# Mutating an antibody Fv against a Kribbella acetyltransferase

The target was a putative GNAT family acetyltransferase from Kribbella, possibly a single domain of it.

Target sequence: MSSEGQAAAAEDLIDNTGQGRFELCRDGELVGWLYYTHLRPNRYALQHTEVESSHQHQGVAGAMVRRVLDEIRSREGTITAICPFVVDYLSRTTTYADLIDGRHPGYSNRAAAESAARAKAGG

Starting Fv, with its heavy (HC) and light (LC) chains each numbered sequentially: VH: QVQLVQSGAEVKETGESLNISCKVSGNSFTYHGISWVRQMPGNGLEWMGRIAPYYSDINYRPSFQGHVTISADKSTSTAYLQWRSLKASDTAMYYCARTKAFLFDGIVYYSAFQIWGQGTMVTVSS VL: EIVMTQSPLTLPVTPGAPASISCRSSQSLLDYFDNDQLDWYLQKPGQSPQLLIYLASSRFSGVPDRFSGSGSGTDFTLKISRVEAEDVGVYYCMQSLEGVDFGQGTRLEIK

Here is the predicted structure of the unmutated complex.
Amino acid sequence: MSSEGQAAAAEDLIDNTGQGRFELCRDGELVGWLYYTHLRPNRYALQHTEVESSHQHQGVAGAMVRRVLDEIRSREGTITAICPFVVDYLSRTTTYADLIDGRHPGYSNRAAAESAARAKAGG
Amino acid sequence: QVQLVQSGAEVKETGESLNISCKVSGNSFTYHGISWVRQMPGNGLEWMGRIAPYYSDINYRPSFQGHVTISADKSTSTAYLQWRSLKASDTAMYYCARTKAFLFDGIVYYSAFQIWGQGTMVTVSS
Amino acid sequence: EIVMTQSPLTLPVTPGAPASISCRSSQSLLDYFDNDQLDWYLQKPGQSPQLLIYLASSRFSGVPDRFSGSGSGTDFTLKISRVEAEDVGVYYCMQSLEGVDFGQGTRLEIK
């Protein structure tokens, strides 16, 4: 065992393009995932955030969103914020304001995002 | 990696029922939809309808509504196209195709058909 | 229902020559996100259709750069800069703004 055998878990962000989601893994275990759709090759609609039930309340969702936004920035992309958690995260910081797509930013507050998520397709 | 595998060819008689399937291997239905496309012998492509199971969204081309039923089983990642009573004019190749499905302001938006099944030939004799 | 009209319906081409296929829709295909919901597919003989171009002009992964799409609103074009033998088949445009409608298809043939 290395000198850090009981130390911090390795944390990797994986882009699962087949499922259309980013995946956060800790020590090889999937702990969270964030579904997305490309509205354009460079625009990411961030749709839904989930955290594995046994890892809830451990900062997983926030860490994952940060990693995803950093990754999208490195790809020179923009976002359309749909997921209520992402909308709320963006409302609490200005660090990623430049990523929000100027023409199609998505929802501006969590309540709007939550209301839309519960609505059925209207056609 | 992701494949759509359709059930095998069918030879049927008019008036019989039929259920054909489209299984997504290597992935799930989450935030995706399945469209069904008909190609009659010697003819072009004709969209029949689609389902996005996660959004409980089902749409039919009006000419097929009431004639076929589109459904899905999320637990097996399988979509179905069903006839209660086949007609001779149902003789065709049937494709399933996977699309992204994106809900915004109560409307489900769909993408291009990036992945297609191999097709299911259905022959209906009188 | 949106009527999708392709032209020509049959396109004989000398190998190495350019090809152009027109697709017109009965109404604008521009969506809320400023995307034209117009895609192009190729069905090679005996095969399932395959995606070439999505959102009018975006080339799908693995599609050769000799294929390009252009146009907006109601008028769209697929171009092949240099036709190769493997390009033989039927080309379809497709709208996905309201339901889904295909064009009639354009059969590309080597003459």

Every structure and effect described here was predicted by computation, and nothing was measured experimentally.

Step 1. HC F104Y added a hydroxyl to a CDR-H3 ring that lay against the target's Ile82 and Tyr107. Binding was predicted to be essentially unchanged, and the starting design remained the incumbent. The tyrosine kept both contacts and also met target Gly106, while HC Arg98 and HC Lys100 lost hydrogen bonds to the target backbone. The site seemed to accept either ring, with no net gain from the hydroxyl.

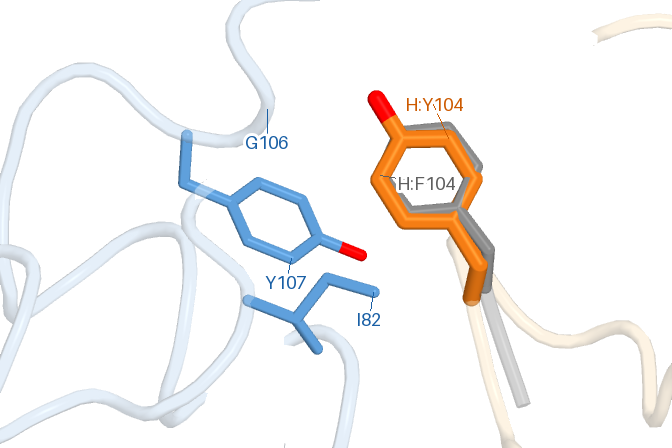
HC F104Y near target Ile82, Gly106 and Tyr107, with the old side chain in gray, the new one in orange and target residues in blue. Throughout, dashed lines are the polar contacts of just the one model drawn; the text counts only contacts that most of the models share.

Step 2. HC G106N/LC F33L changed a CDR-H3 glycine that grazed target Lys120 and a CDR-L1 phenylalanine that rested on target Leu39 and His104. The pair was predicted to impair binding severely and was discarded. No reliable complex emerged. The loop may have needed glycine's flexibility, or leucine may have been a poor substitute for the flat ring, but the two effects could not be separated.

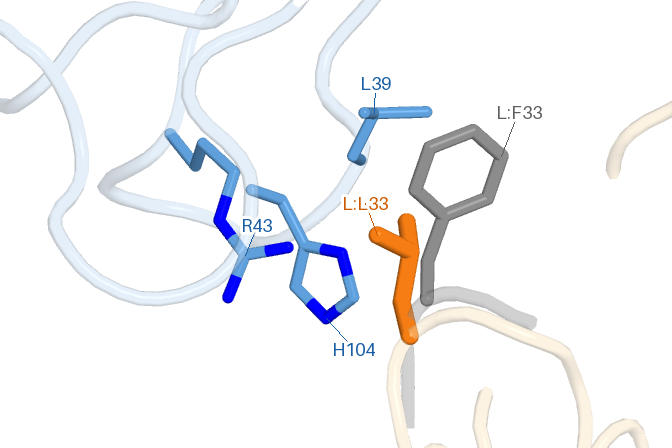
LC F33L laid onto the earlier design's pose, with target Leu39, Arg43 and His104.

Step 3. HC Y55R/F102S replaced a CDR-H2 tyrosine just within reach of target Gln47 and a CDR-H3 phenylalanine nestled among target Thr37, Leu39, Ala45, Gln47 and Ile82. The predicted effect was strongly negative, so the incumbent stood. The variant's placement was too uncertain to assign contacts. Serine would leave a largely nonpolar patch uncovered, which was the likelier cause, although the arginine may have contributed.

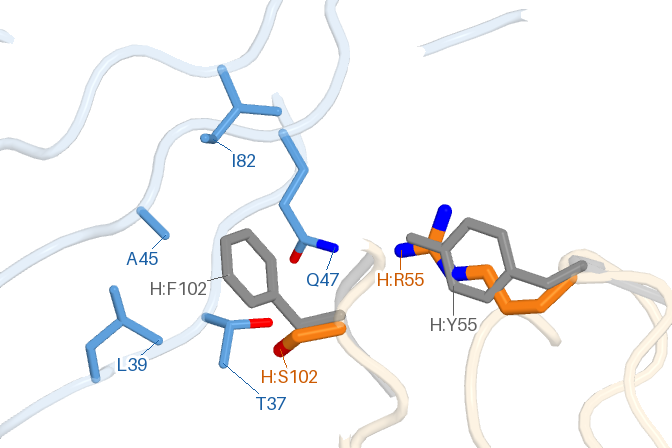
HC Y55R/F102S laid onto the earlier design's pose, with target Thr37, Leu39, Ala45, Gln47 and Ile82.

Step 4. HC Y31M/L103F altered a CDR-H1 tyrosine lying on target Tyr35, Gln47 and His48, and a CDR-H3 leucine that only brushed target Ile82, Ala116, Ala117 and Ala121. This variant was predicted to bind more tightly and became the incumbent. HC Met31 retained all three of the tyrosine's partners, and HC Phe103 settled against Ala116 and Lys120 on a target helix. The larger ring plausibly turned glancing contacts into closer packing, though neither mutation was tested alone.

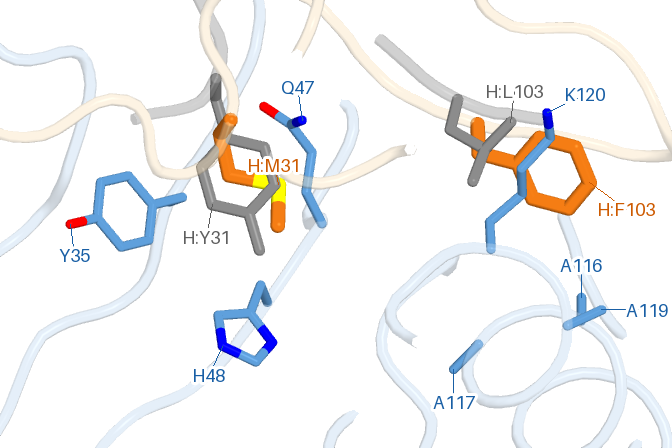
HC Y31M/L103F with target Tyr35, Gln47, His48, Ala116, Ala117, Ala119 and Lys120.

Step 5. HC S56G/F104E removed a CDR-H2 serine at the fringe of target Lys120 and the ring that now covered target Ile82, Gly106 and Tyr107. Much weaker binding was predicted, and neither mutation was kept. The binder found no well-defined position. Burying a carboxylate against isoleucine and tyrosine would be costly, and the glycine might also have loosened its loop.

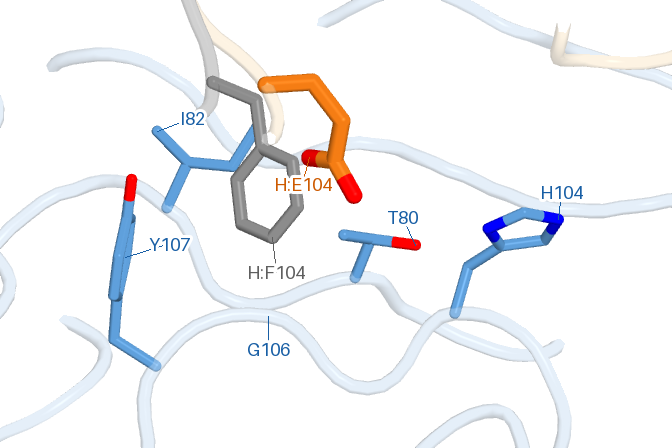
HC S56G/F104E, shown at position 104 with target Thr80, Ile82, His104, Gly106 and Tyr107.

Step 6. HC F104I exchanged the same ring, with its contacts to target Ile82, Gly106 and Tyr107, for a branched aliphatic side chain. It was predicted to impair binding and was dropped. Isoleucine still reached Ile82 and Tyr107 but lost Gly106. Since tyrosine had been tolerated here, the site probably favored a broad aromatic face over hydrophobicity alone.

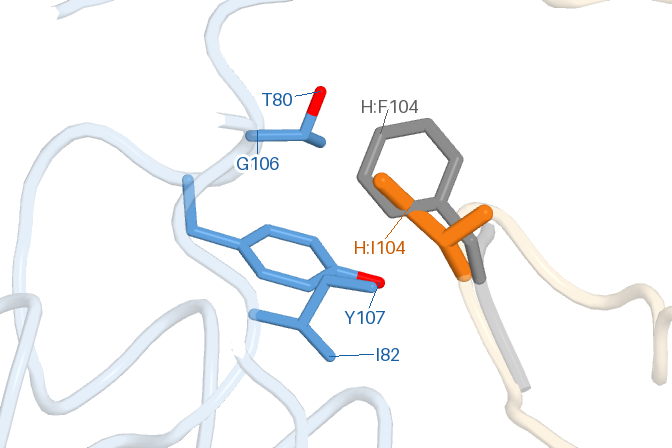
HC F104I with target Thr80, Ile82, Gly106 and Tyr107.

Step 7. LC F33H changed the phenylalanine that lay on target Leu39 and His104 and hydrogen-bonded through its backbone to target Arg43. The predicted effect was negative, and the phenylalanine stayed. Histidine kept the backbone bond and added a hydrogen bond and packing with Arg43, but it left Leu39 and His104. Neighboring LC Tyr32 also came away from His104. The new polar contact apparently did not repay the lost packing.

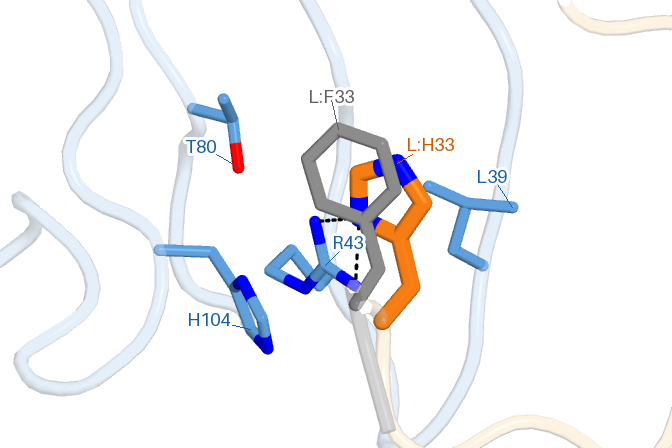
LC F33H with target Leu39, Arg43, Thr80 and His104.

Step 8. LC D34L replaced a CDR-L1 aspartate that formed a salt bridge with target Arg103, a hydrogen bond with target His104 and a backbone hydrogen bond with target Arg40. This single mutation was predicted to impair binding sharply and was rejected. No dependable pose was obtained. Leucine is close to aspartate in shape but can neither pair with a charge nor accept a side-chain hydrogen bond, so the carboxylate was probably an anchor on this basic patch.

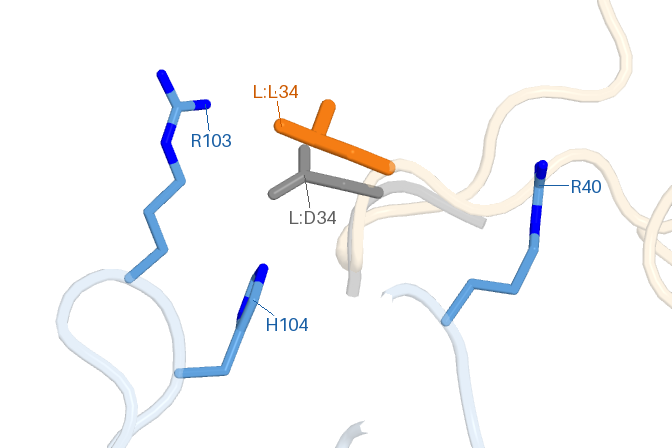
LC D34L with target Arg40, Arg103 and His104.

Step 9. HC S28D placed a charge at a CDR-H1 position in only marginal contact with target Tyr35. The mutation was predicted to improve binding, and the variant took over as incumbent. The aspartate remained just as peripheral, while on the other chain LC Ser57 and LC Ser58 gained hydrogen bonds to target Arg40. The local contacts did not explain the result.

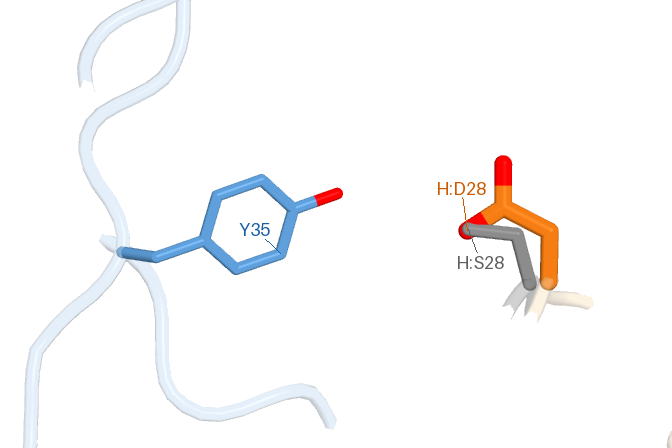
HC S28D beside target Tyr35.

Step 10. HC K100S shortened a CDR-H3 lysine that, in the incumbent, leaned on target Gly20. The variant was predicted to bind more weakly and was set aside. Serine made only a faint contact with target Thr37. It was probably too short to span the gap that lysine crossed.

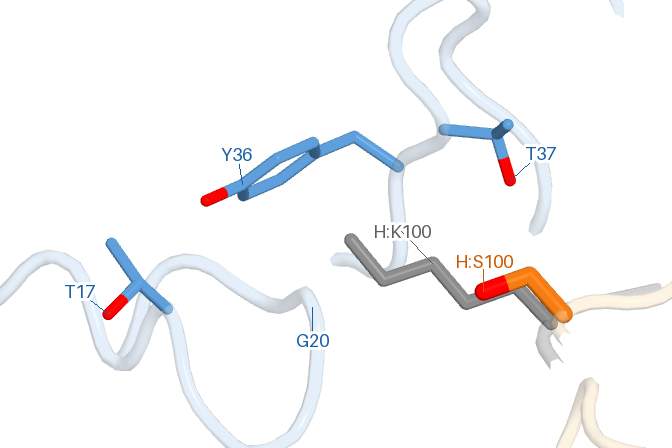
HC K100S with target Thr17, Gly20, Tyr36 and Thr37.

Step 11. LC L55V trimmed a CDR-L2 leucine that sat against target Leu39 and Arg40. The predicted effect was positive, making this the new incumbent. Valine touched only Arg40, but HC Phe102 gained contact with Leu39. LC Asn35 traded a hydrogen bond to the Arg40 backbone for bonds to the Leu39 backbone and the Arg40 side chain. The smaller residue may have given its neighbors room to seat better.

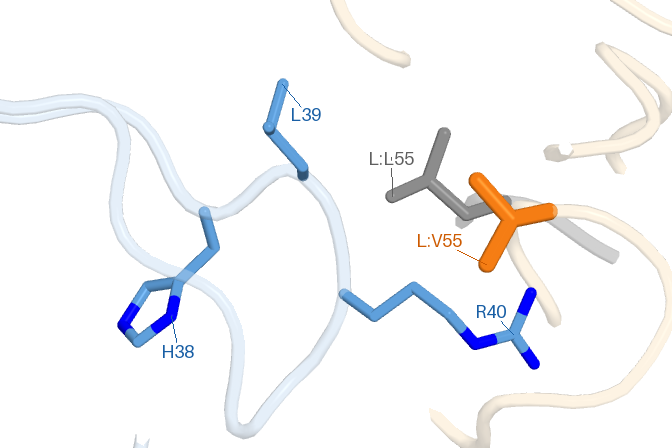
LC L55V with target His38, Leu39 and Arg40.

Step 12. HC F103G/LC N35D removed the ring on target Ala116 and Lys120 and charged a CDR-L1 asparagine that hydrogen-bonded to target Arg40, Arg43 and the Leu39 backbone. Binding was predicted to be far weaker, and the incumbent was retained. Glycine merely skimmed target Gln47, Ile82 and Lys120. The aspartate formed a salt bridge with Arg40 but gave up the bonds to Leu39 and Arg43, and LC Asp34 lost its bond to target His104. Lost helix packing and a disrupted polar network could each have outweighed the new ion pair.

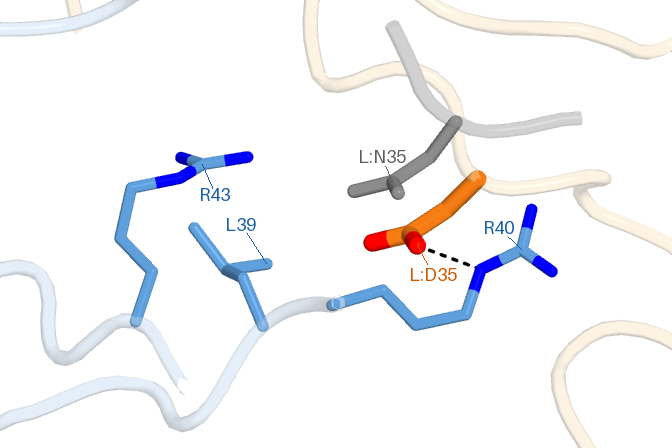
HC F103G/LC N35D, shown at LC position 35 with target Leu39, Arg40 and Arg43.

Step 13. HC H32F/Y54I changed a CDR-H1 histidine resting on target Gln19 and a CDR-H2 tyrosine resting on target Ala121. Together they were predicted to impair binding and were not carried forward. Phenylalanine preserved the Gln19 contact, whereas isoleucine hardly reached target Lys120 and Ala121, and HC Asp57 lost its salt bridge with Lys120. A looser hold on the helix was a plausible cause, although the mutations were not separated.

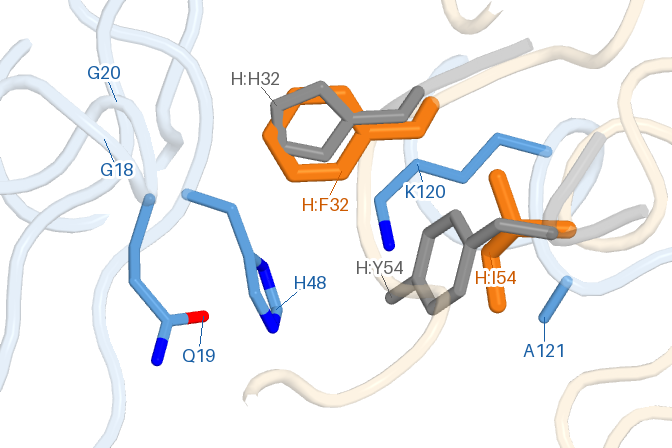
HC H32F/Y54I with target Gly18, Gln19, Gly20, His48, Lys120 and Ala121.

Step 14. HC F102R/LC N35D replaced the phenylalanine set among target Thr37, Leu39, Gln47 and Ile82, along with the asparagine bonded to target Leu39, Arg40 and Arg43. The predicted effect was large and negative, leaving the incumbent in place. No credible binding mode was found. Arginine would bring a charge into a largely nonpolar site, but N35D had also been part of the loss in step 12, so the cause remained ambiguous.

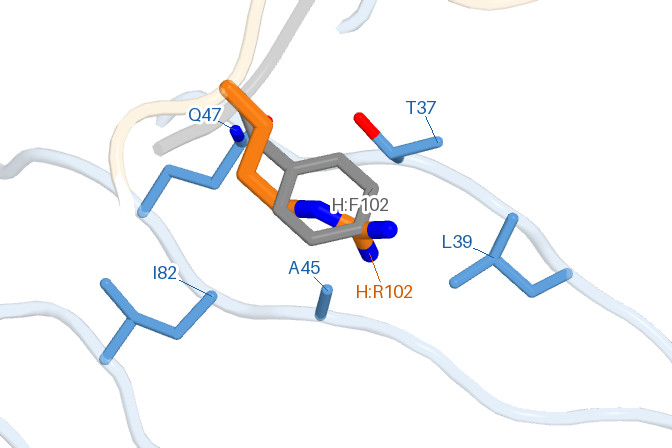
HC F102R/LC N35D, shown at HC position 102 with target Thr37, Leu39, Ala45, Gln47 and Ile82.

The best design was the incumbent from step 11, carrying HC S28D/Y31M/L103F and LC L55V. It had a confidently modelled interface and was predicted to bind much more tightly than the starting Fv.

Final sequence: VH: QVQLVQSGAEVKETGESLNISCKVSGNDFTMHGISWVRQMPGNGLEWMGRIAPYYSDINYRPSFQGHVTISADKSTSTAYLQWRSLKASDTAMYYCARTKAFFFDGIVYYSAFQIWGQGTMVTVSS VL: EIVMTQSPLTLPVTPGAPASISCRSSQSLLDYFDNDQLDWYLQKPGQSPQLLIYVASSRFSGVPDRFSGSGSGTDFTLKISRVEAEDVGVYYCMQSLEGVDFGQGTRLEIK

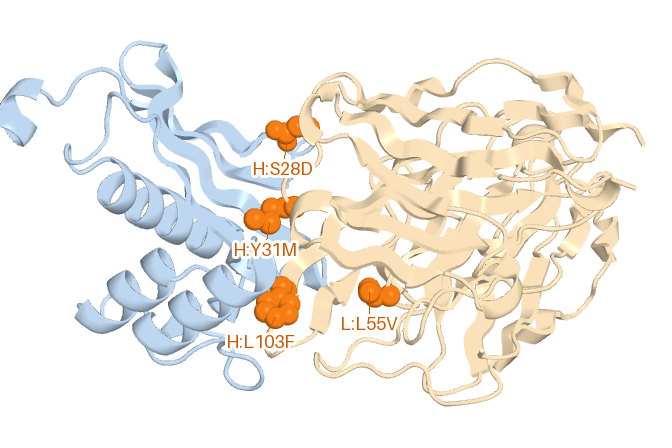
The final complex, with the target in pale blue, the binder in pale orange and side chains that differ from the start as orange spheres.

Against this target, the predictions favored three consecutive aromatic residues in CDR-H3: HC Phe102 on the target's Thr37, Leu39, Gln47 and Ile82, HC Phe103 on its Ala116 and Lys120, and phenylalanine or tyrosine at HC 104 on its Ile82 and Tyr107. Only the last was tested in isolation. They also favored a long side chain at HC 100, as lysine provided, and phenylalanine at LC 33 to cover target Leu39 and His104.

The target's basic patch of Arg40, Arg43 and Arg103 was best served by a carboxylate at LC 34, the smaller valine at LC 55 and, less certainly, a neutral amide at LC 35. The best design also held the helix through HC Tyr54 and HC Asp57, and benefited from HC Asp28 for no evident reason. The predictions argued against small or charged residues in the aromatic run, a hydrophobic replacement for LC Asp34, and giving up established packing for an extra polar contact.